Biochemist: A phenylalanine sits in a loop of this target, with two of the binder's helices gathered around it. The target is a cyclase from Pleosporales, possibly just one domain of it, and the binder is an 85-residue minibinder.

Target sequence: MRLNPNNDASTFPKRGELPHVAGTPEGAAWFWGGSDELGRLNLLTPSRVLAATSTAKSGHTISLSLPLNLPSPPLFSRKPLSHSIRPLGPGAFDDELALNTQSSSQWDGFRHFADPRTGYFYNGVLSEEILDEEGDVDVDSSADSSPSSGEDGAQNGAAGAKRARGKETRKLGIDAWAKRGIVARGVLLDVWSWAQRTPGMRYDAFTAHPISAADLRACALAQGTQLQTGDILLVRTGWLATYLSLPAADKSHRAALPLMQHHYAGLSSSPGTKDFLHDGYFAVAAADNAHFEVWPPQSFEESLHACMLPLWGMPIGELWDLEGLARQCECEGRWEFLLVSAPGDVPGGVGSAPNAVAIF

Starting binder: GEEEFEKAFKRVLKYFEKPLKYFAAAGLDPKQILQEFKDFSRYFLKQQKKADKKKDKDKDKDLDGDEIEAILRRVVQSFQLFKLS

Predicted complex (target, then binder):
């Protein structure tokens, strides 16, 4: 089945109506062609992008990115940012970065996760199509010896072996998103502010508090916000606000917690939340927390990551800085804006900083 | 309990060997990853027991090693996903 991306979500299959296609995972929503690498980003058609530009009214701009070194220390044993500034001579400098794309504000690309039941990535791509091409072949054992130092030299196992397997196929590489550019209507559901102001709904973001579809709808209603096909949905859980309020020692203690002792608010992985995210046909969903969905998981078999990326082709953002955005939304009395994201063009890449900006 | 869990966990480790090699190649400590997988497994065994009790299965009996192993084999597929997310 191939959908017309200009159509409204009301014309598209709901999650409970998804067709059963032989050889595909149950629940797959691969609607954009057999060679597609964009998933729901296909919903960002020129006409929808043009309509999104009309949400820019005041010209205020808000960056949605954390500094690349935050959280610090990194959560879940991830590698810290490495940054060096090198003098080139009098009055000139270069710098170099090494980072894990999942340690700070991030896009999760389609190479990030497969469906755990079948091993299929989005649109039926397999691990060996990704790994073998970025692979290890021919680069081993050739460290520090030229093939011809073997002189006769072809008997050296390192001969011609020094080629890092390039990212030549780029199947599902995040570079496809970078080349497209991500421009859409952004919508903030400020669940944190809504819950703090609504009697009986308060929560601590550093608890395993599930945010339900009912909560998301109630928040949207309270804001006067209408969600549309192709929106980039941003959810403020309060995780980042809570994190930023911690003293450095508490941040260090939290980073050192064992995996299952972390407790963070996030979206529920229940069927109702899956229906909400799926059937709304949002192009993307992102949040200010570290995992997007509630942690610890409500079920090891019921994961939003496992649905959104491999089954729906729906990008996920995590650790987005929504604090300045929330303030600007309150100032302007509206929670929709133009959103622009320019992922890094890393051929065959897995993830990227979103480099996202909201424009009011 | 605990004895049956440990026996089942040992039997499941063969299904975790390949994921563990990938984590080790990425520079992660294999002992720490195994402990995280064990903690993750214990958490979801408790969730499964709660769900069974709620269905009026009305048994507070410990799962035997074969029942635990069946659950843990399903958990292997999910741990790698959740650890990476």

How do they meet?

Structural biologist: That residue is the target's Phe300. The binder approaches it with Phe40 and Phe44 from helix 2, and Arg74, Val75, Ser78 and Phe82 from helix 3. Helix 2 also lies against the target's Leu259 and Met260, while the binder's C-terminal end reaches the target's Arg78, His112 and Phe113. All structures and effects on binding here are computed, and none has been tested experimentally.

Biochemist: What does Y43V do to the starting binder?

Structural biologist: Predicted affinity increases greatly. In helix 2, the binder's Tyr43 rests against the target's Met260 and Pro296, whereas valine touches Met260 and Phe300. The binder also shifts: its Glu36 gains a hydrogen bond to the backbone of target Leu259, and its Phe44 moves from target Pro297 and Ser299 to Glu301. The smaller side chain probably lets the helix settle more comfortably. This becomes the working design.

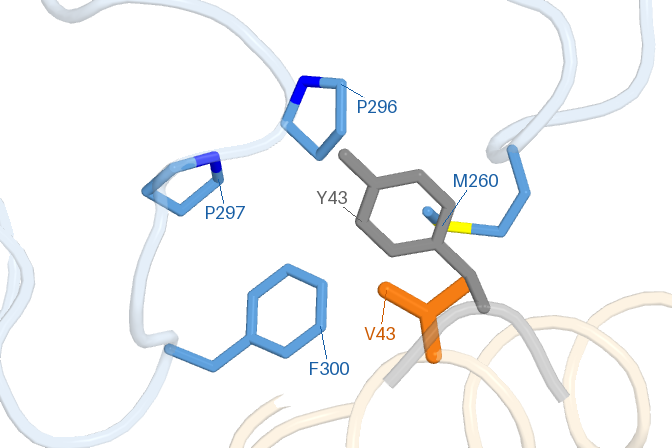
Y43V beside target Met260, Pro296, Pro297 and Phe300, with the old side chain gray, the new one orange and target residues blue. Throughout, dashed lines are the polar contacts of just the one model drawn; the text counts only contacts that most of the models share.

Biochemist: And adding Q32H+F82L+K83L+S85E?

Structural biologist: The modelled interface deteriorates badly, and the variant has no reliable placement. In the working design, binder Phe82 nestles among target rings including Phe113, Trp295 and Phe300, binder Lys83 touches target Leu259, and binder Ser85 lies against target His112 and Phe113. Disturbing these neighbors together may undo the anchoring of helix 3, but no single edit can be blamed.

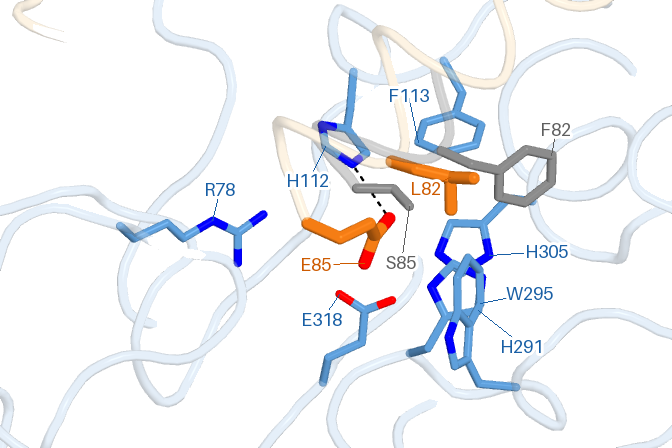
S85E and F82L, with target Arg78, His112, Phe113, His291, Trp295, His305 and Glu318.

Biochemist: How does K50E+L81G fare?

Structural biologist: It is predicted to diminish binding sharply, again leaving the binder's position uncertain. Binder Lys50, in helix 2, has no lasting target contact, but binder Leu81, in helix 3, covers the target's Phe113 and Pro116. Glycine removes that nonpolar side chain and tends to loosen helices, a plausible cause, though the charge reversal may contribute. Neither edit is kept.

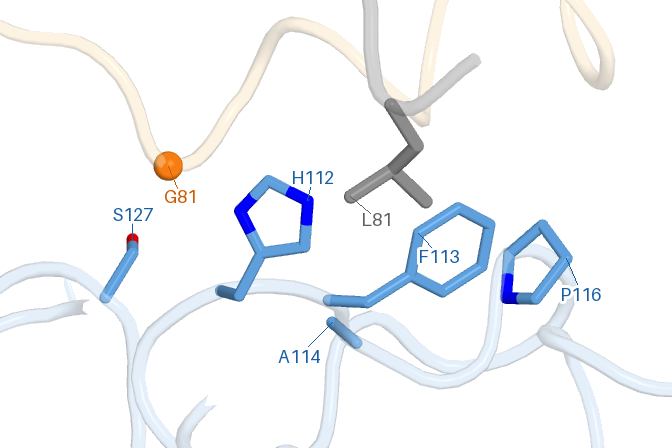
L81G, with the variant laid onto the earlier design's pose, near target Phe113, Ala114 and Pro116.

Biochemist: What about L28Y+V75A?

Structural biologist: The modelled interface improves, and both edits enter the working design. The binder's loop residue 28 touches target Ser77 as either leucine or tyrosine, while its position 75, in helix 3, has no consistent target partner before or after. The contacts don't explain the gain.

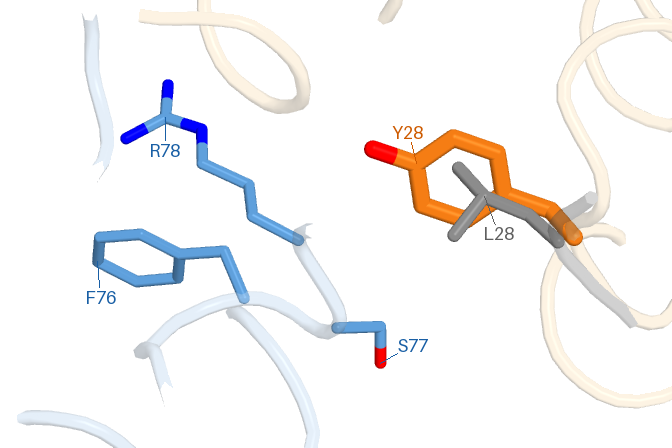
L28Y beside target Phe76, Ser77 and Arg78.

Biochemist: What happens with F44H+Q47M, in helix 2?

Structural biologist: Predicted affinity decreases, so the working design stands. The binder's Gln47 hydrogen-bonds to the target backbone at Pro297, Gln298 and Phe300. Methionine still lies along that loop but lacks the amide to make those bonds, which may account for the loss. Binder His44 retains phenylalanine's contacts with target Phe300 and Glu301, although its greater polarity could also matter.

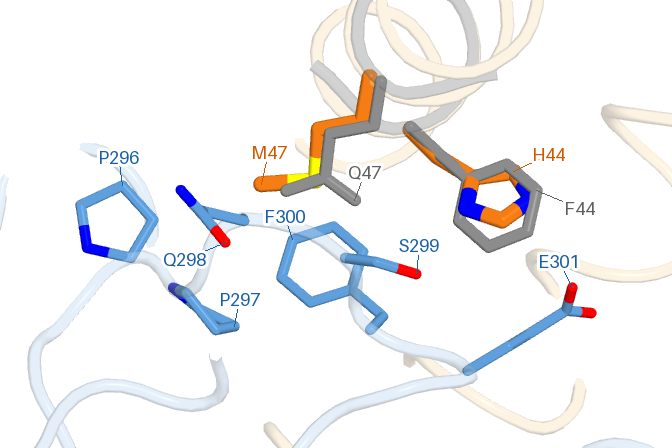
Q47M and F44H along the target loop from Pro296 to Glu301.

Biochemist: And Y28L+Q47W?

Structural biologist: This pair is also predicted to diminish binding and is set aside. Binder Leu28 still touches target Ser77. Binder Trp47 spreads over the target's Pro296, Pro297, Gln298 and Phe300 without glutamine's hydrogen bonds, and binder Phe82 loses touch with target His291. Bulk seems a poor substitute for those bonds, but undoing the earlier edit at 28 may share the cost.

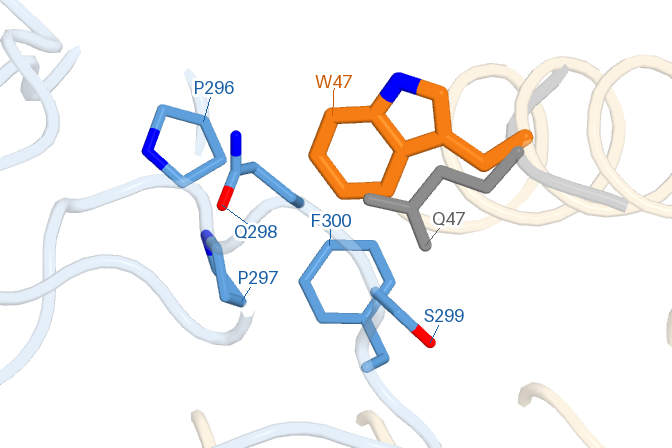
Q47W with target residues Pro296 through Phe300.

Biochemist: What comes of F44R+Q47Y+F82M+L84D?

Structural biologist: A large decrease in predicted affinity, with no dependable docking to inspect. The binder gives up Phe44 and Phe82, both partners of target Phe300, along with its Gln47 amide. Its Leu84, whose backbone bonds to target Arg78, becomes a charged residue that is less suited to helices. Any of these could contribute, and none is carried forward.

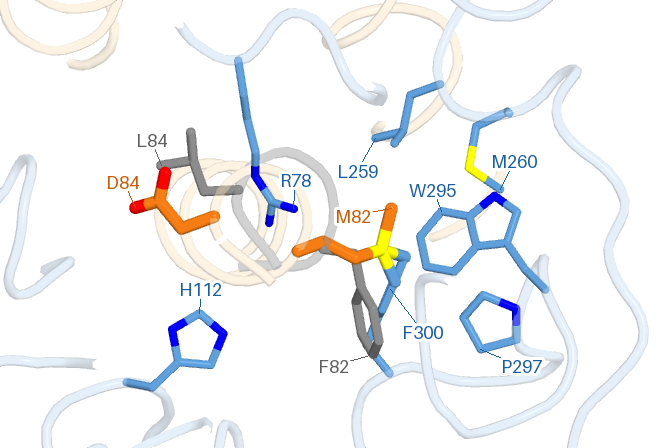
F82M and L84D, with target residues including Arg78, His112, Trp295 and Phe300.

Biochemist: How about D39G+S78F?

Structural biologist: Predicted affinity is about the same. In helix 2, replacing binder Asp39 with glycine gives up most of a contact with target Met260. In helix 3, binder Phe78 presses against the target's Pro116, Phe300 and Glu301, which serine only grazes, but binder Val43 loses its contact with that phenylalanine of the target. Gains and losses may cancel. The working design stays as it is.

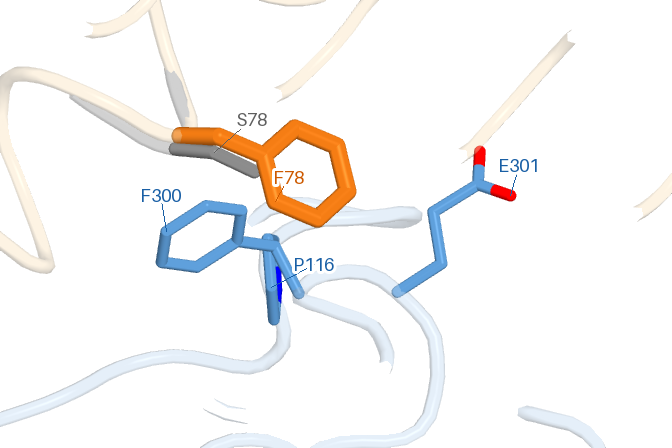
S78F beside target Pro116, Phe300 and Glu301.

Biochemist: What does F82Q do alone?

Structural biologist: The modelled interface holds roughly level. Like the binder's Phe82, glutamine contacts the target's Phe113, Trp295 and Phe300, and it adds hydrogen bonds to target His291, Ser303 and the Phe300 backbone. This pocket offers polar groups as well as rings, so hydrogen bonding apparently compensates for the lost aromatic surface. The working design keeps phenylalanine.

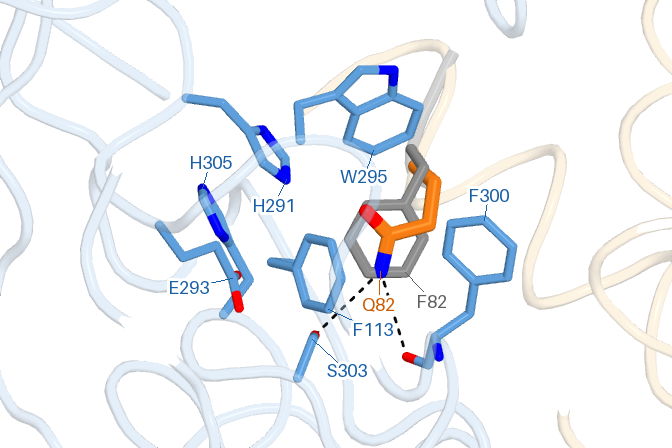
F82Q among target Phe113, His291, Trp295, Phe300 and Ser303.

Biochemist: And Y28K+R74W+L81F+K83L?

Structural biologist: Predicted affinity decreases steeply, and the variant is dropped. Binder Arg74 forms a salt bridge with target Glu301, whereas tryptophan finds no stable partner. Binder Leu83 only brushes target Leu259, where lysine lies against it. Binder Phe81 keeps leucine's partners, and binder Lys28 trades packing against target Ser77 for a bond to its backbone. The lost salt bridge is a reasonable suspect, though it isn't isolated.

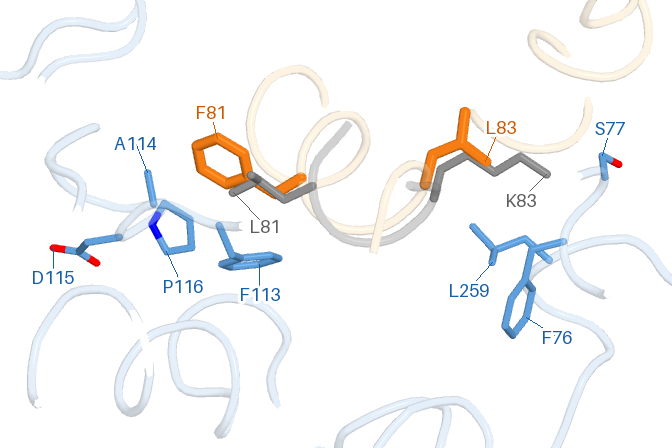
L81F and K83L, with target residues including Phe76, Phe113, Pro116 and Leu259.

Biochemist: What is the effect of Y28F+Q77R+L84G+S85Q?

Structural biologist: It is predicted to boost binding, and becomes the working design. In helix 3, binder Arg77 keeps glutamine's contact with target Pro116, bonds to that proline's backbone and reaches target Gly119. The binder's terminal Gln85 retains serine's backbone bond to target Arg78 and adds hydrogen bonds to target His112, His305 and Glu318. Binder Gly84 loses the backbone bond that leucine makes to target Arg78, while binder Phe28 still meets target Ser77. The new polar contacts may outweigh that loss, but the credit belongs to the set.

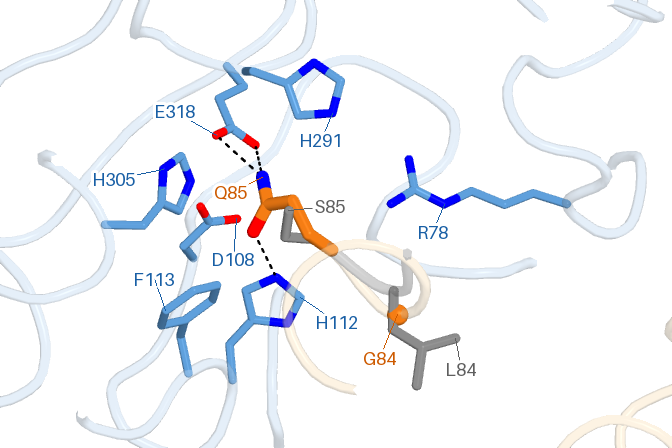
S85Q and L84G near target Arg78, His112, His305 and Glu318.

Biochemist: What if Q85S puts the serine back?

Structural biologist: Predicted affinity hardly changes. Binder Ser85 gives up the bonds to target His112 and Glu318, but keeps those to target Arg78 and His305, bonds to His291 and touches Phe113. Either polar side chain seems to find partners here, suggesting that glutamine is not essential to the previous gain. The working design retains Gln85.

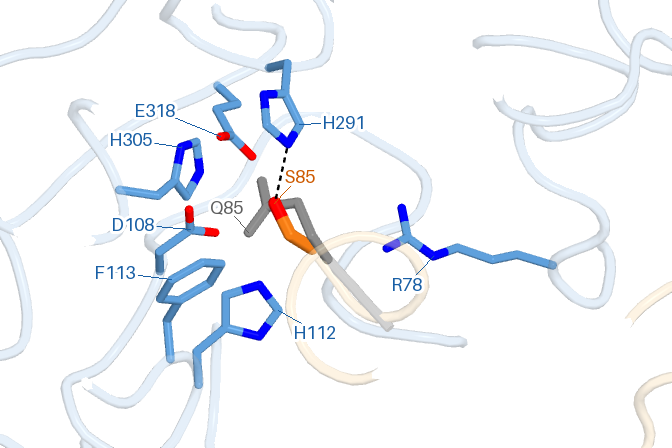
Q85S with target Arg78, His112, Phe113, His291, His305 and Glu318.

Biochemist: How does Y22R+F28T+R74L+F82Y compare?

Structural biologist: The modelled interface deteriorates severely, with no trustworthy arrangement of the complex, so these edits are left behind. Binder Tyr22, in helix 1, only skims target Leu131, and binder Phe28 rests on target Ser77. Leucine at binder position 74 cannot form the salt bridge to target Glu301, and tyrosine at 82 adds a hydroxyl that might crowd the pocket. Their effects can't be separated.

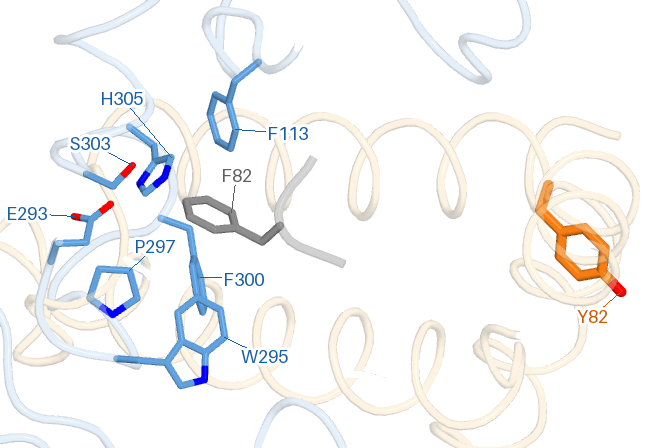
F82Y, with the variant laid onto the earlier design's pose, among target Phe113, Trp295, Phe300 and His305.

Biochemist: And Q47I+Q85Y?

Structural biologist: That pair is predicted to diminish binding greatly and isn't kept. Binder Ile47 touches only target Phe300, losing glutamine's bonds to the loop backbone, although binder Gln48 picks up bonds to that loop. Binder Tyr85 lies among the target's histidines and bonds to His291, but forfeits the bonds to His112, His305 and Glu318. The binder's Glu36 and Phe79 also lose contact with target Leu259, so the disturbance appears to spread.

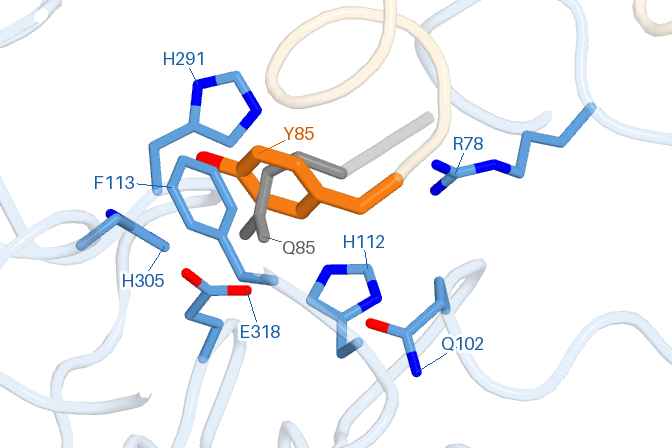
Q85Y among target His112, Phe113, His291, His305 and Glu318.

Biochemist: What about F16W+V43G?

Structural biologist: Predicted affinity decreases sharply, and the binder cannot be placed with confidence. Binder Val43 contacts target Met260 and Phe300, and glycine would remove that packing and could weaken helix 2. Binder Phe16, in helix 1, has no persistent target contact, but tryptophan there might disturb the fold. The working design is unchanged.

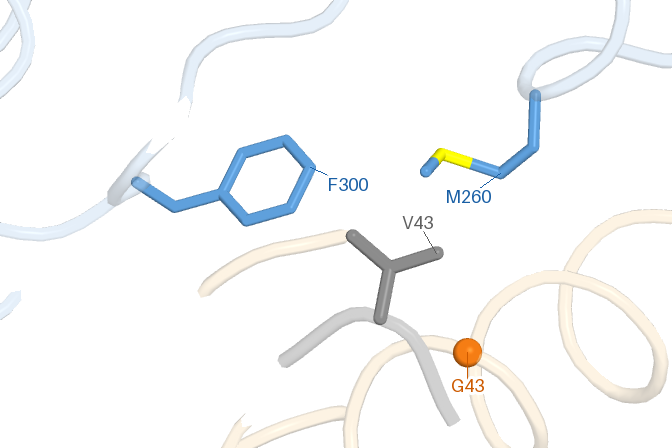
V43G beside target Met260 and Phe300.

Biochemist: Which design comes out best overall?

Structural biologist: The one carrying L28F+Y43V+V75A+Q77R+L84G+S85Q relative to the start. Its predicted affinity is far higher, and its interface is modelled with confidence.

Final binder: GEEEFEKAFKRVLKYFEKPLKYFAAAGFDPKQILQEFKDFSRVFLKQQKKADKKKDKDKDKDLDGDEIEAILRRAVRSFQLFKGQ

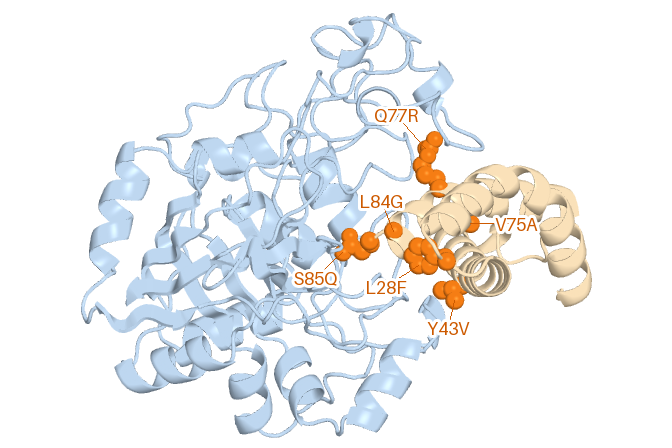
The whole final complex, with the target pale blue, the binder pale orange and side chains that differ from the start as orange spheres.

Biochemist: So what does this target want from a binder?

Structural biologist: The predictions favor nonpolar cover for the target's Met260 and Phe300, supplied by binder Phe40, Phe44 and a compact Val43, whose advantage over tyrosine is the clearest single result. Binder Leu81 covers target Phe113 and Pro116, and binder Glu36, Phe79 and Lys83 flank target Leu259. Binder position 82 accepts phenylalanine or glutamine.

Around that core, they favor well-placed polar groups on the binder: Gln47 for the target's loop backbone, Arg74 for target Glu301, Arg77 for the backbone of target Pro116, and glutamine or serine at 85 for the target's histidines. They disfavor glycine at binder position 43 or 81, and hydrophobic replacements for its Gln47 or Arg74, though those warnings all come from variants with several edits.